Engineer: A lysine near the end of a target helix stands out, since the starting nanobody holds both its side chain and its backbone. The target is a thioredoxin-dependent peroxiredoxin from Pseudomonadota.

Target sequence: MKKISIGDPVPNFTFNCTDPNLHSFADLLGSNIVLYFYPKDNTPGCTLEGRDFKILHPSFLECNTRVLGVSRDNLLCHEKFSTKLGLPFALITDPDEKLCQYFNVVIENNIILRFLMGIERTTFFIDDQGIIRHIWKKIRAKGHAQQVLDTVKKILQK

Starting nanobody: EVQLLESGGGLVQPGGSLRLSCAASGRPLSDFVVAWFRQAPGKERELVSEILIDGSTFYADSVKGRFTISRDNSKNTLYLQMNSLKPEDTAVYYCNALRTIRGRVSEYWGQGTLVTVSS

In silico complex, binder last:
Amino acid sequence: MKKISIGDPVPNFTFNCTDPNLHSFADLLGSNIVLYFYPKDNTPGCTLEGRDFKILHPSFLECNTRVLGVSRDNLLCHEKFSTKLGLPFALITDPDEKLCQYFNVVIENNIILRFLMGIERTTFFIDDQGIIRHIWKKIRAKGHAQQVLDTVKKILQK
Amino acid sequence: EVQLLESGGGLVQPGGSLRLSCAASGRPLSDFVVAWFRQAPGKERELVSEILIDGSTFYADSVKGRFTISRDNSKNTLYLQMNSLKPEDTAVYYCNALRTIRGRVSEYWGQGTLVTVSS
Repeated sequence: MKKISIGDPVPNFTFNCTDPNLHSFADLLGSNIVLYFYPKDNTPGCTLEGRDFKILHPSFLECNTRVLGVSRDNLLCHEKFSTKLGLPFALITDPDEKLCQYFNVVIENNIILRFLMGIERTTFFIDDQGIIRHIWKKIRAKGHAQQVLDTVKKILQK
Repeated sequence: EVQLLESGGGLVQPGGSLRLSCAASGRPLSDFVVAWFRQAPGKERELVSEILIDGSTFYADSVKGRFTISRDNSKNTLYLQMNSLKPEDTAVYYCNALRTIRGRVSEYWGQGTLVTVSS
């Protein structure tokens, strides 16, 4: 099994999300993408992370960079969460874990009796040609959006 | 369409207090994420405080414990109580109302009210 890594192209996955005009990664070509995976809508960490990305969203747009969040929550849940926070970016629903499995963000704990199928908080920076340029694994929500913005600026600058 | 009108700005001594008001018309503020932003001379506009749709609040670290955001739905008015004011709080303060539905962002701003903290 090949793990996705820096330098890999992202396939043209189709998806449903809170933006009715976005249906696949091909719709996003020509923009850089910050794709952040989070465990579940409405939890404190995911709320903090979403709000932090919202606050910094204009700065991401200045860098030709779109932000997209991914969790396994359904579209109705995402719509309510997005409206509650006032998110200016889309949330992708991944109930079948198609994206989560491909991006290798599913936490599997199969050792001791339990199947804990959680999502490890992970963020990808994908350039405007669909190539992964950076991965943040096992991150904490506090301070993360700013860390991503700083790194994106560095990658896009010389 | 929503119109937002701020008031309550002025000149105040360090350590003083002011209460800003933002009267809204057109739609109830309860439909929106509502916020106060500020912009100091030569600086970027920054979030000061917000109330989410579910009523939960957020404060910038620089104002925590000193400022209190509140909303009176019967008057359709957003407030910012500012205590223990510092010269660094000098800025134009803006009222903001934001609603996101199915990727569509509706955002409204007031004209701003100037707060000057100076001895």

Analyst: That is the target's Lys84, numbering sequentially along each chain. The binder's CDR2 meets it and the target's Arg51, Lys54 and Leu85, while CDR3 follows the adjoining loop. Every structure and outcome here comes from computation, with nothing measured in an experiment.

Engineer: What do Ser56Glu and Leu98Arg do together in the binder?

Analyst: They give a large predicted gain, and both are carried forward. Position 56 in CDR2 has no steady target contact as serine or glutamate. Position 98 in CDR3 rests against the target's Gly86 either way. The contacts don't explain the gain, and neither edit can take sole credit.

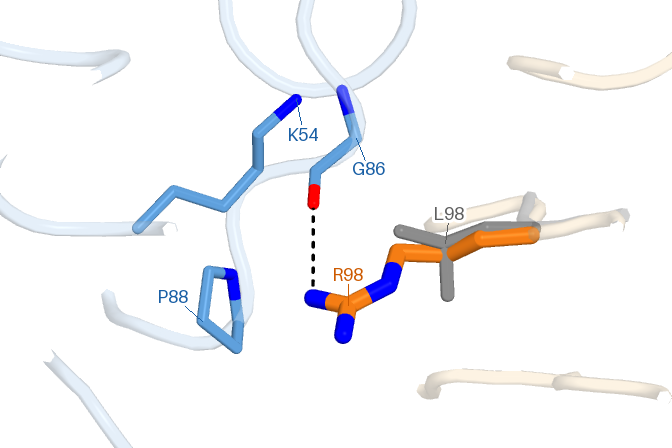
Leu98Arg near target Lys54, Gly86 and Pro88, with the old side chain gray, the new one orange and target residues blue. These views use one predicted model apiece and draw its polar contacts as dashes; the text counts only contacts that most of the models share.

Engineer: What about Leu52Ile in CDR2?

Analyst: It is a predicted gain and joins the best design so far. Leucine touches the target's Leu85, while isoleucine also reaches Lys84. Branching nearer the backbone may fit this helix end more snugly.

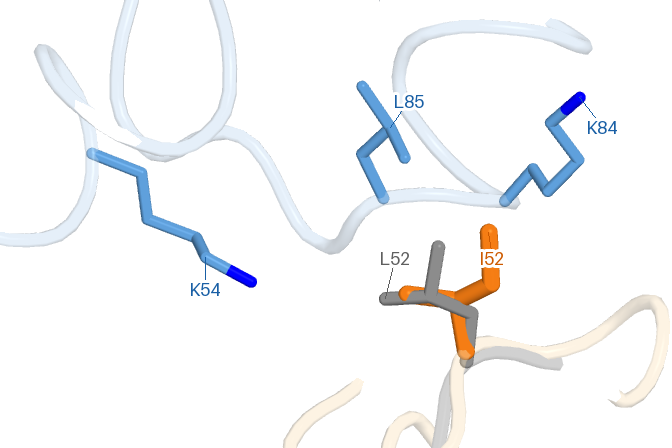
Leu52Ile with target Lys54, Lys84 and Leu85.

Engineer: And Arg99His in CDR3?

Analyst: That brings a predicted loss, so arginine stays. Arginine only grazes the target's Thr83, and histidine makes no lasting contact. Elsewhere, the binder's Ile53 loses its packing against Thr83, and its Arg98 loses a hydrogen bond that the best design so far makes to the target's Gly86 backbone. Arg99 may help position these residues.

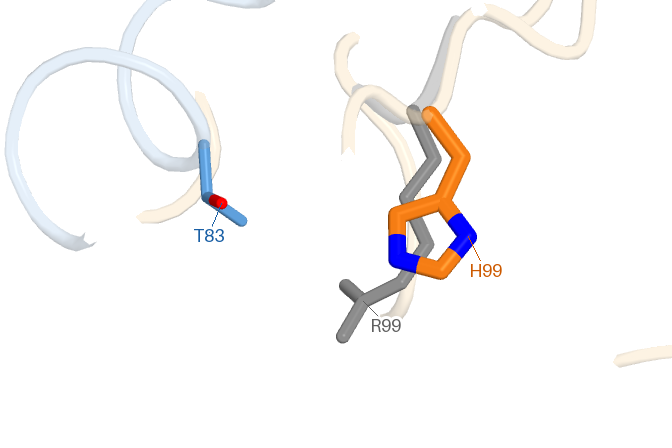
Arg99His beside target Thr83.

Engineer: How does Gly103Glu, further along CDR3, fare?

Analyst: The mutant shows a predicted loss and is dropped. Glycine just brushes the target's Thr18. Glutamate lies against target Asp19, Phe89 and Ala90 and hydrogen bonds to the Phe89 and Ala90 backbone. Placing a negative charge beside Asp19 may cost more than those contacts return.

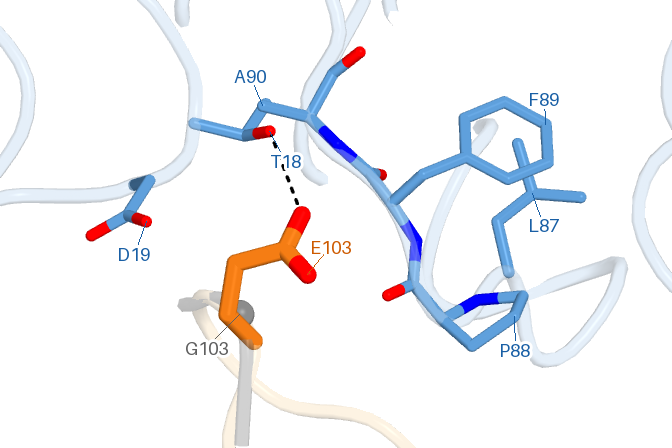
Gly103Glu with target Thr18, Asp19, Phe89 and Ala90.

Engineer: What happens with Asp54Thr in CDR2?

Analyst: A large predicted loss follows. Aspartate packs against the target's Lys84 and forms a salt bridge with it. Neutral threonine keeps only the packing, and the binder's Ile53 also loses contact with target Thr83. The charge pair probably helps anchor this loop.

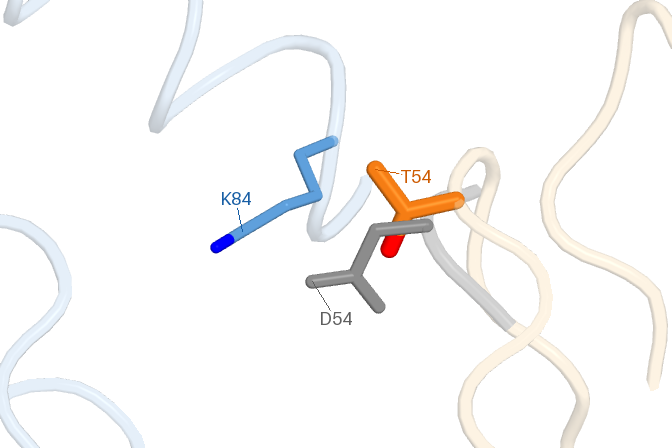
Asp54Thr beside target Lys84.

Engineer: And Asp54Glu?

Analyst: This is a predicted loss too, though a smaller one, and Asp54 remains. Glutamate still touches the target's Lys84, but the salt bridge disappears. Its extra carbon may misplace the carboxylate, so length seems to matter as well as charge.

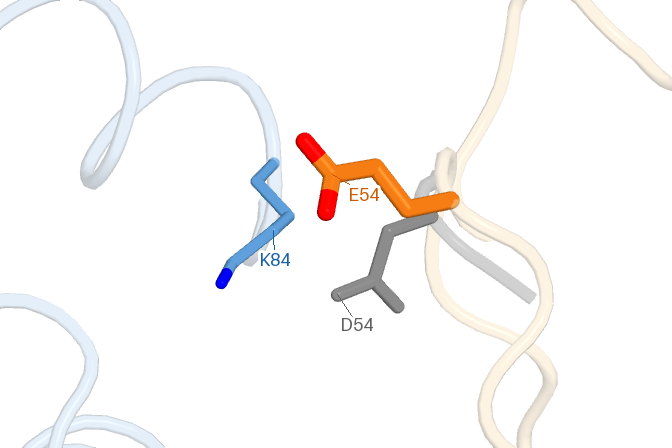
Asp54Glu beside target Lys84.

Engineer: What comes of pairing Val33Pro in CDR1 with Arg98Leu?

Analyst: The pair produces a large predicted loss, and neither is kept. Proline retains valine's contact with the target's Leu85 and adds Gly86. Leucine still touches Gly86 but has no side-chain donor to replace arginine's hydrogen bond. The binder's Thr100 also loses its backbone hydrogen bond to target Thr83 and its packing against Gly86. Either edit could be responsible.

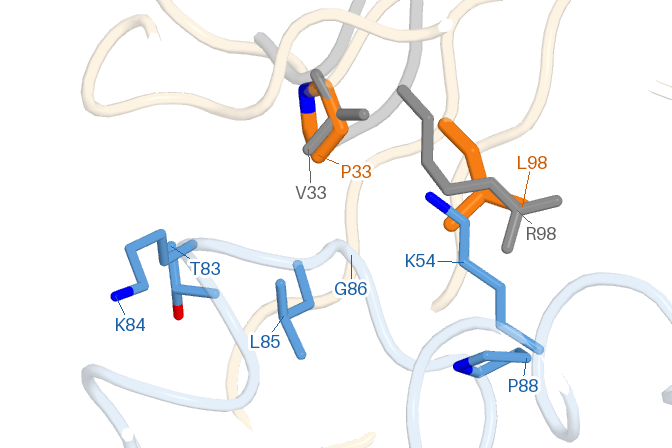
Val33Pro and Arg98Leu near target Thr83, Leu85 and Gly86.

Engineer: How about Thr100Leu in CDR3?

Analyst: The predicted loss is large. Threonine sits against the target's Gly86 and Leu87, hydrogen bonds to the Leu87 backbone, and uses its own backbone to bond with target Thr83. With leucine, the complex has no reliable predicted arrangement. A bulkier side chain lacking a hydroxyl probably suits this polar spot poorly, so threonine stays.

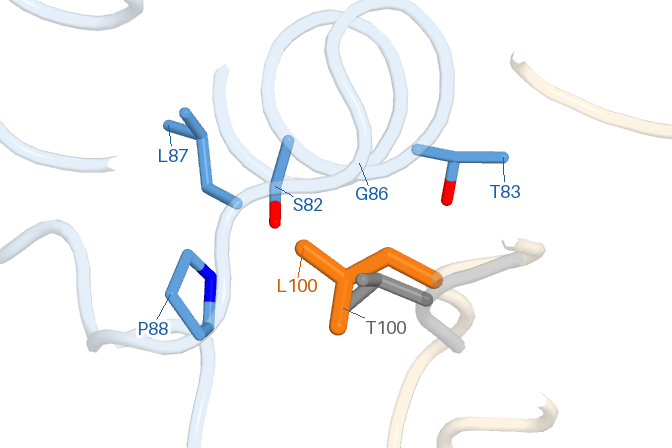
Thr100Leu, overlaid on the earlier design's pose, with target Thr83, Gly86 and Leu87.

Engineer: What does Ile53Gln do in CDR2?

Analyst: It leads to a predicted loss and is set aside. Both residues pack against the target's Thr83 and Lys84 and keep a backbone-to-backbone hydrogen bond with Lys84. The contacts don't separate them, but a hydrocarbon side chain may cover the nonpolar parts of those residues better than an amide.

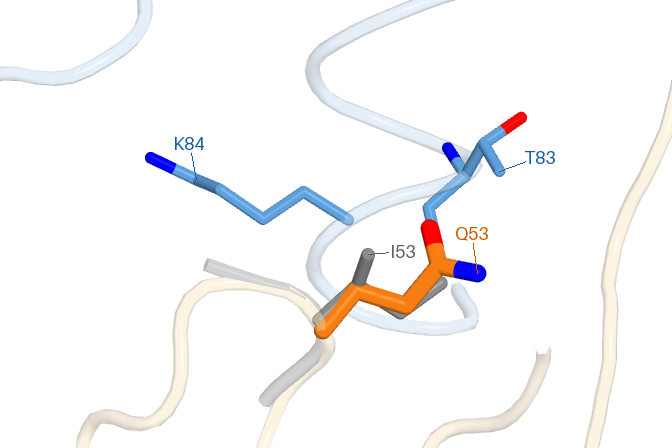
Ile53Gln with target Thr83 and Lys84.

Engineer: And Val33Leu?

Analyst: Here the result is a large predicted loss, leaving valine in place. Valine nestles against the target's Leu85, whereas the leucine mutant cannot be placed with confidence. The longer side chain may crowd the helix end.

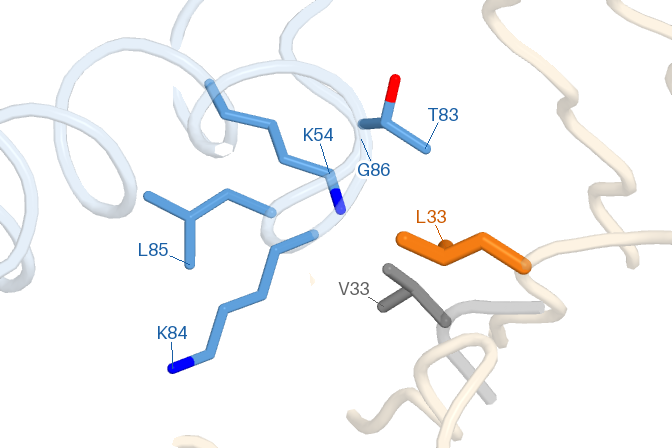
Val33Leu near target Lys84, Leu85 and Gly86.

Engineer: What about Arg98Lys with Gly103Arg?

Analyst: Together they cause a large predicted loss and are discarded. Beforehand, the binder's Arg98 bonds to the target's Gly86 backbone and its Gly103 skims target Thr18. The mutant's binding position is too uncertain to read. Lysine keeps the charge without arginine's spread of hydrogen-bond donors, and position 103 becomes much bulkier, but the effects can't be separated.

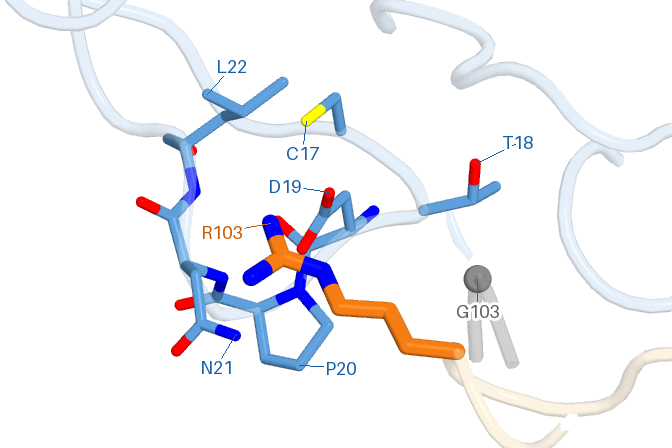
Gly103Arg, overlaid on the earlier design's pose, near target Thr18, Asp19 and Pro20.

Engineer: How does Ile53Leu compare?

Analyst: It leaves the prediction essentially unchanged, and isoleucine is retained. Leucine preserves the packing against target Thr83 and Lys84 and the backbone bond to Lys84. Taken with the glutamine mutant, this suggests that nonpolar character matters more here than exact branching.

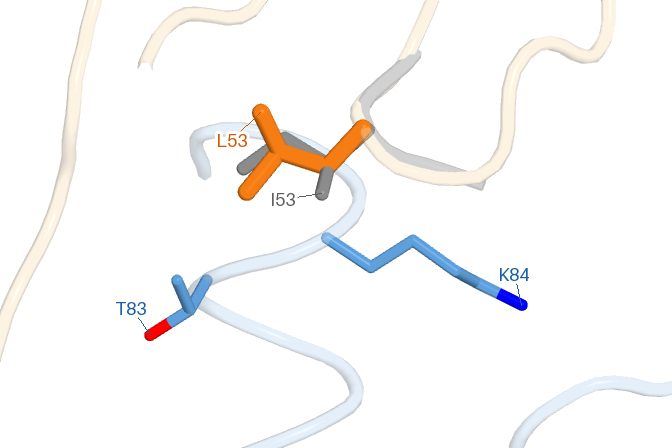
Ile53Leu with target Thr83 and Lys84.

Engineer: And Gly103Pro?

Analyst: Proline gives a large predicted loss and is not adopted. Glycine's faint contact with the target's Thr18 gives way to a complex with no dependable pose. Proline restricts the backbone and removes its amide hydrogen, which may distort CDR3.

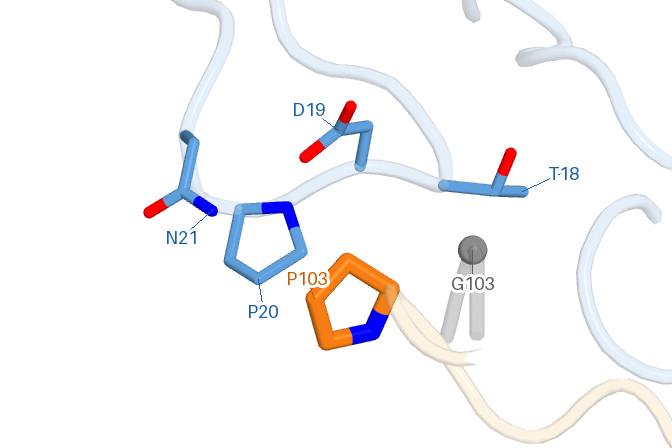
Gly103Pro near target Thr18, Asp19 and Pro20.

Engineer: What follows from Glu50Asn in CDR2?

Analyst: A large predicted loss, so glutamate stays. It packs against the target's Arg51 and forms salt bridges with target Arg51 and Lys54. The asparagine mutant has no convincing placement. Being shorter and neutral, it probably cannot satisfy this positive patch.

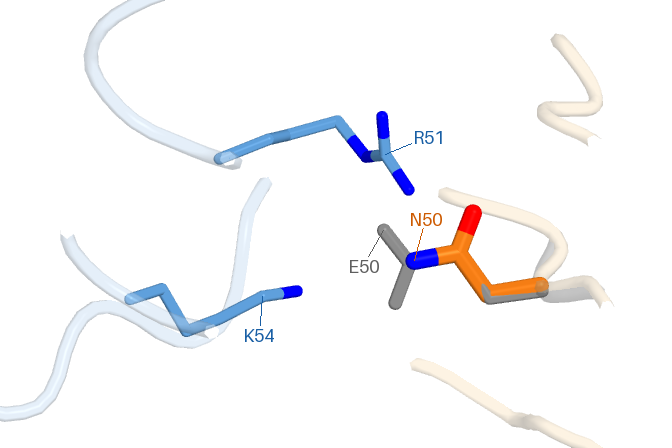
Glu50Asn, overlaid on the earlier design's pose, with target Arg51 and Lys54.

Engineer: How does Gly103Val fare?

Analyst: Valine delivers a predicted gain, making this mutant the best design so far. Where glycine hardly reaches the target's Thr18, valine settles against target Asp19, Phe89 and Ala90. Glutamate touches the same residues, so the likely advantage is filling the space without a charge, and without proline's backbone restriction.

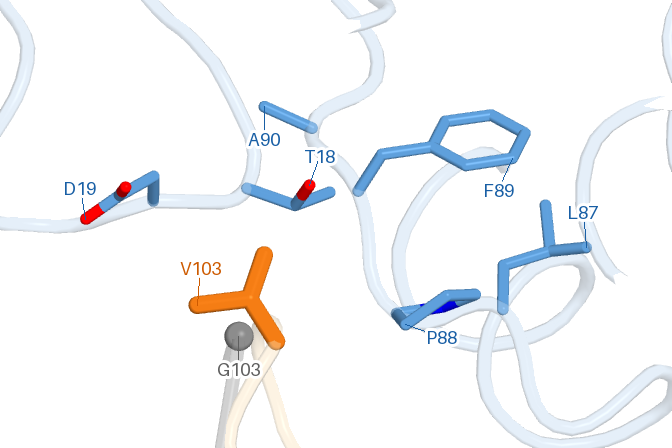
Gly103Val with target Thr18, Asp19, Phe89 and Ala90.

Engineer: What about Arg98Val with Ile101Leu, both in CDR3?

Analyst: This mutant suffers a large predicted loss and is dropped. Valine gives up arginine's hydrogen bond to the target's Gly86 and scarcely touches it. At binder position 101, a marginal contact with target Thr83 fades. The lost bond is a plausible cause, though the pairing leaves that open.

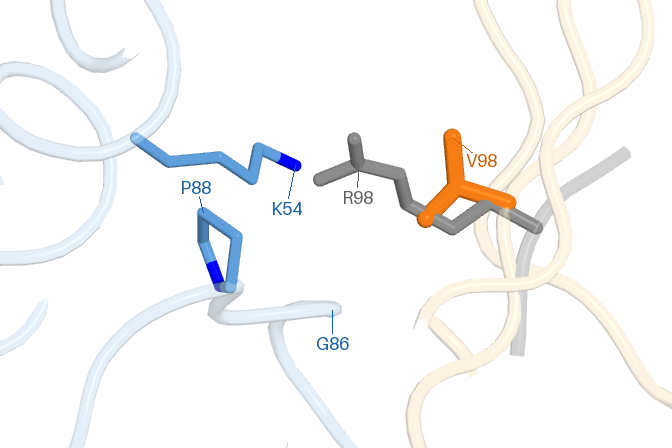
Arg98Val near target Lys54, Gly86 and Pro88.

Engineer: And Phe58Tyr in CDR2 with Ile101Leu?

Analyst: The predicted outcome is about level, so neither is carried forward. Either ring lies against the target's Arg51, and either residue at 101 grazes target Thr83. The binder's Phe37 gains contact with target Ile55, and its Asp61 gains a salt bridge with target Lys142, without net benefit. Leu101 appears tolerated here, which points toward Arg98Val in the previous mutant without proving it.

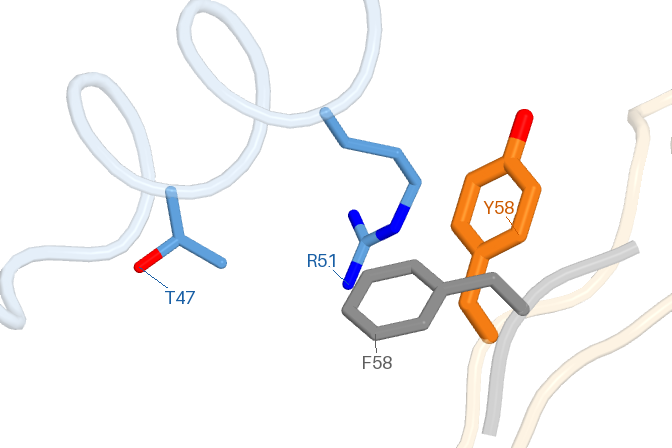
Phe58Tyr with target Thr47 and Arg51.

Engineer: What do Ile53Tyr and Arg98Ala do together?

Analyst: They incur a large predicted loss, and neither is kept. The binder's Ile53 normally covers target Thr83 and Lys84, and its Arg98 bonds to target Gly86, but this mutant yields no trustworthy pose. Tyrosine may be too bulky, and alanine cannot make arginine's bond. Either or both could matter.

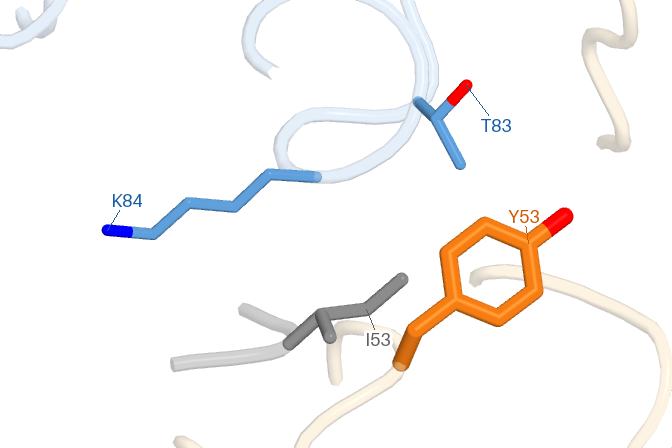
Ile53Tyr with target Thr83 and Lys84.

Engineer: Which design comes out best overall?

Analyst: The one carrying Leu52Ile, Ser56Glu, Leu98Arg and Gly103Val. It shows a large predicted gain over the start, with a confidently modelled interface.

Final nanobody: EVQLLESGGGLVQPGGSLRLSCAASGRPLSDFVVAWFRQAPGKERELVSEIIIDGETFYADSVKGRFTISRDNSKNTLYLQMNSLKPEDTAVYYCNARRTIRVRVSEYWGQGTLVTVSS

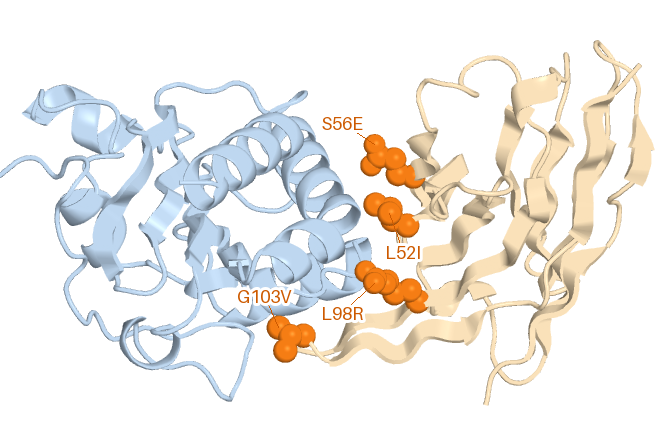
The final complex, with the target pale blue, the binder pale orange and side chains that differ from the start as orange spheres.

Engineer: So what does this target want from a binder?

Analyst: The predictions favor acids of suitable length facing its basic residues: binder Glu50 for target Arg51 and Lys54, and binder Asp54 for target Lys84. Around the target's helix end, Thr83 to Leu85, they favor modest nonpolar side chains, with binder Val33, Ile52, and isoleucine or leucine at 53.

Along the target's Gly86 and Leu87 backbone, they favor hydrogen-bond donors: binder Thr100 and probably Arg98, which is never edited alone. Binder Arg99 seems to support the arrangement, and a small, uncharged Val103 suits target Asp19, Phe89 and Ala90. The binder's Leu47, Arg102 and Val105 meet target Ile55, Glu79 and Pro88 respectively, but their importance is untested.

The predictions disfavor neutralizing binder positions 50 or 54, lengthening 54, placing leucine at 33 or 100, glutamine at 53 or histidine at 99, and putting glutamate or proline at 103.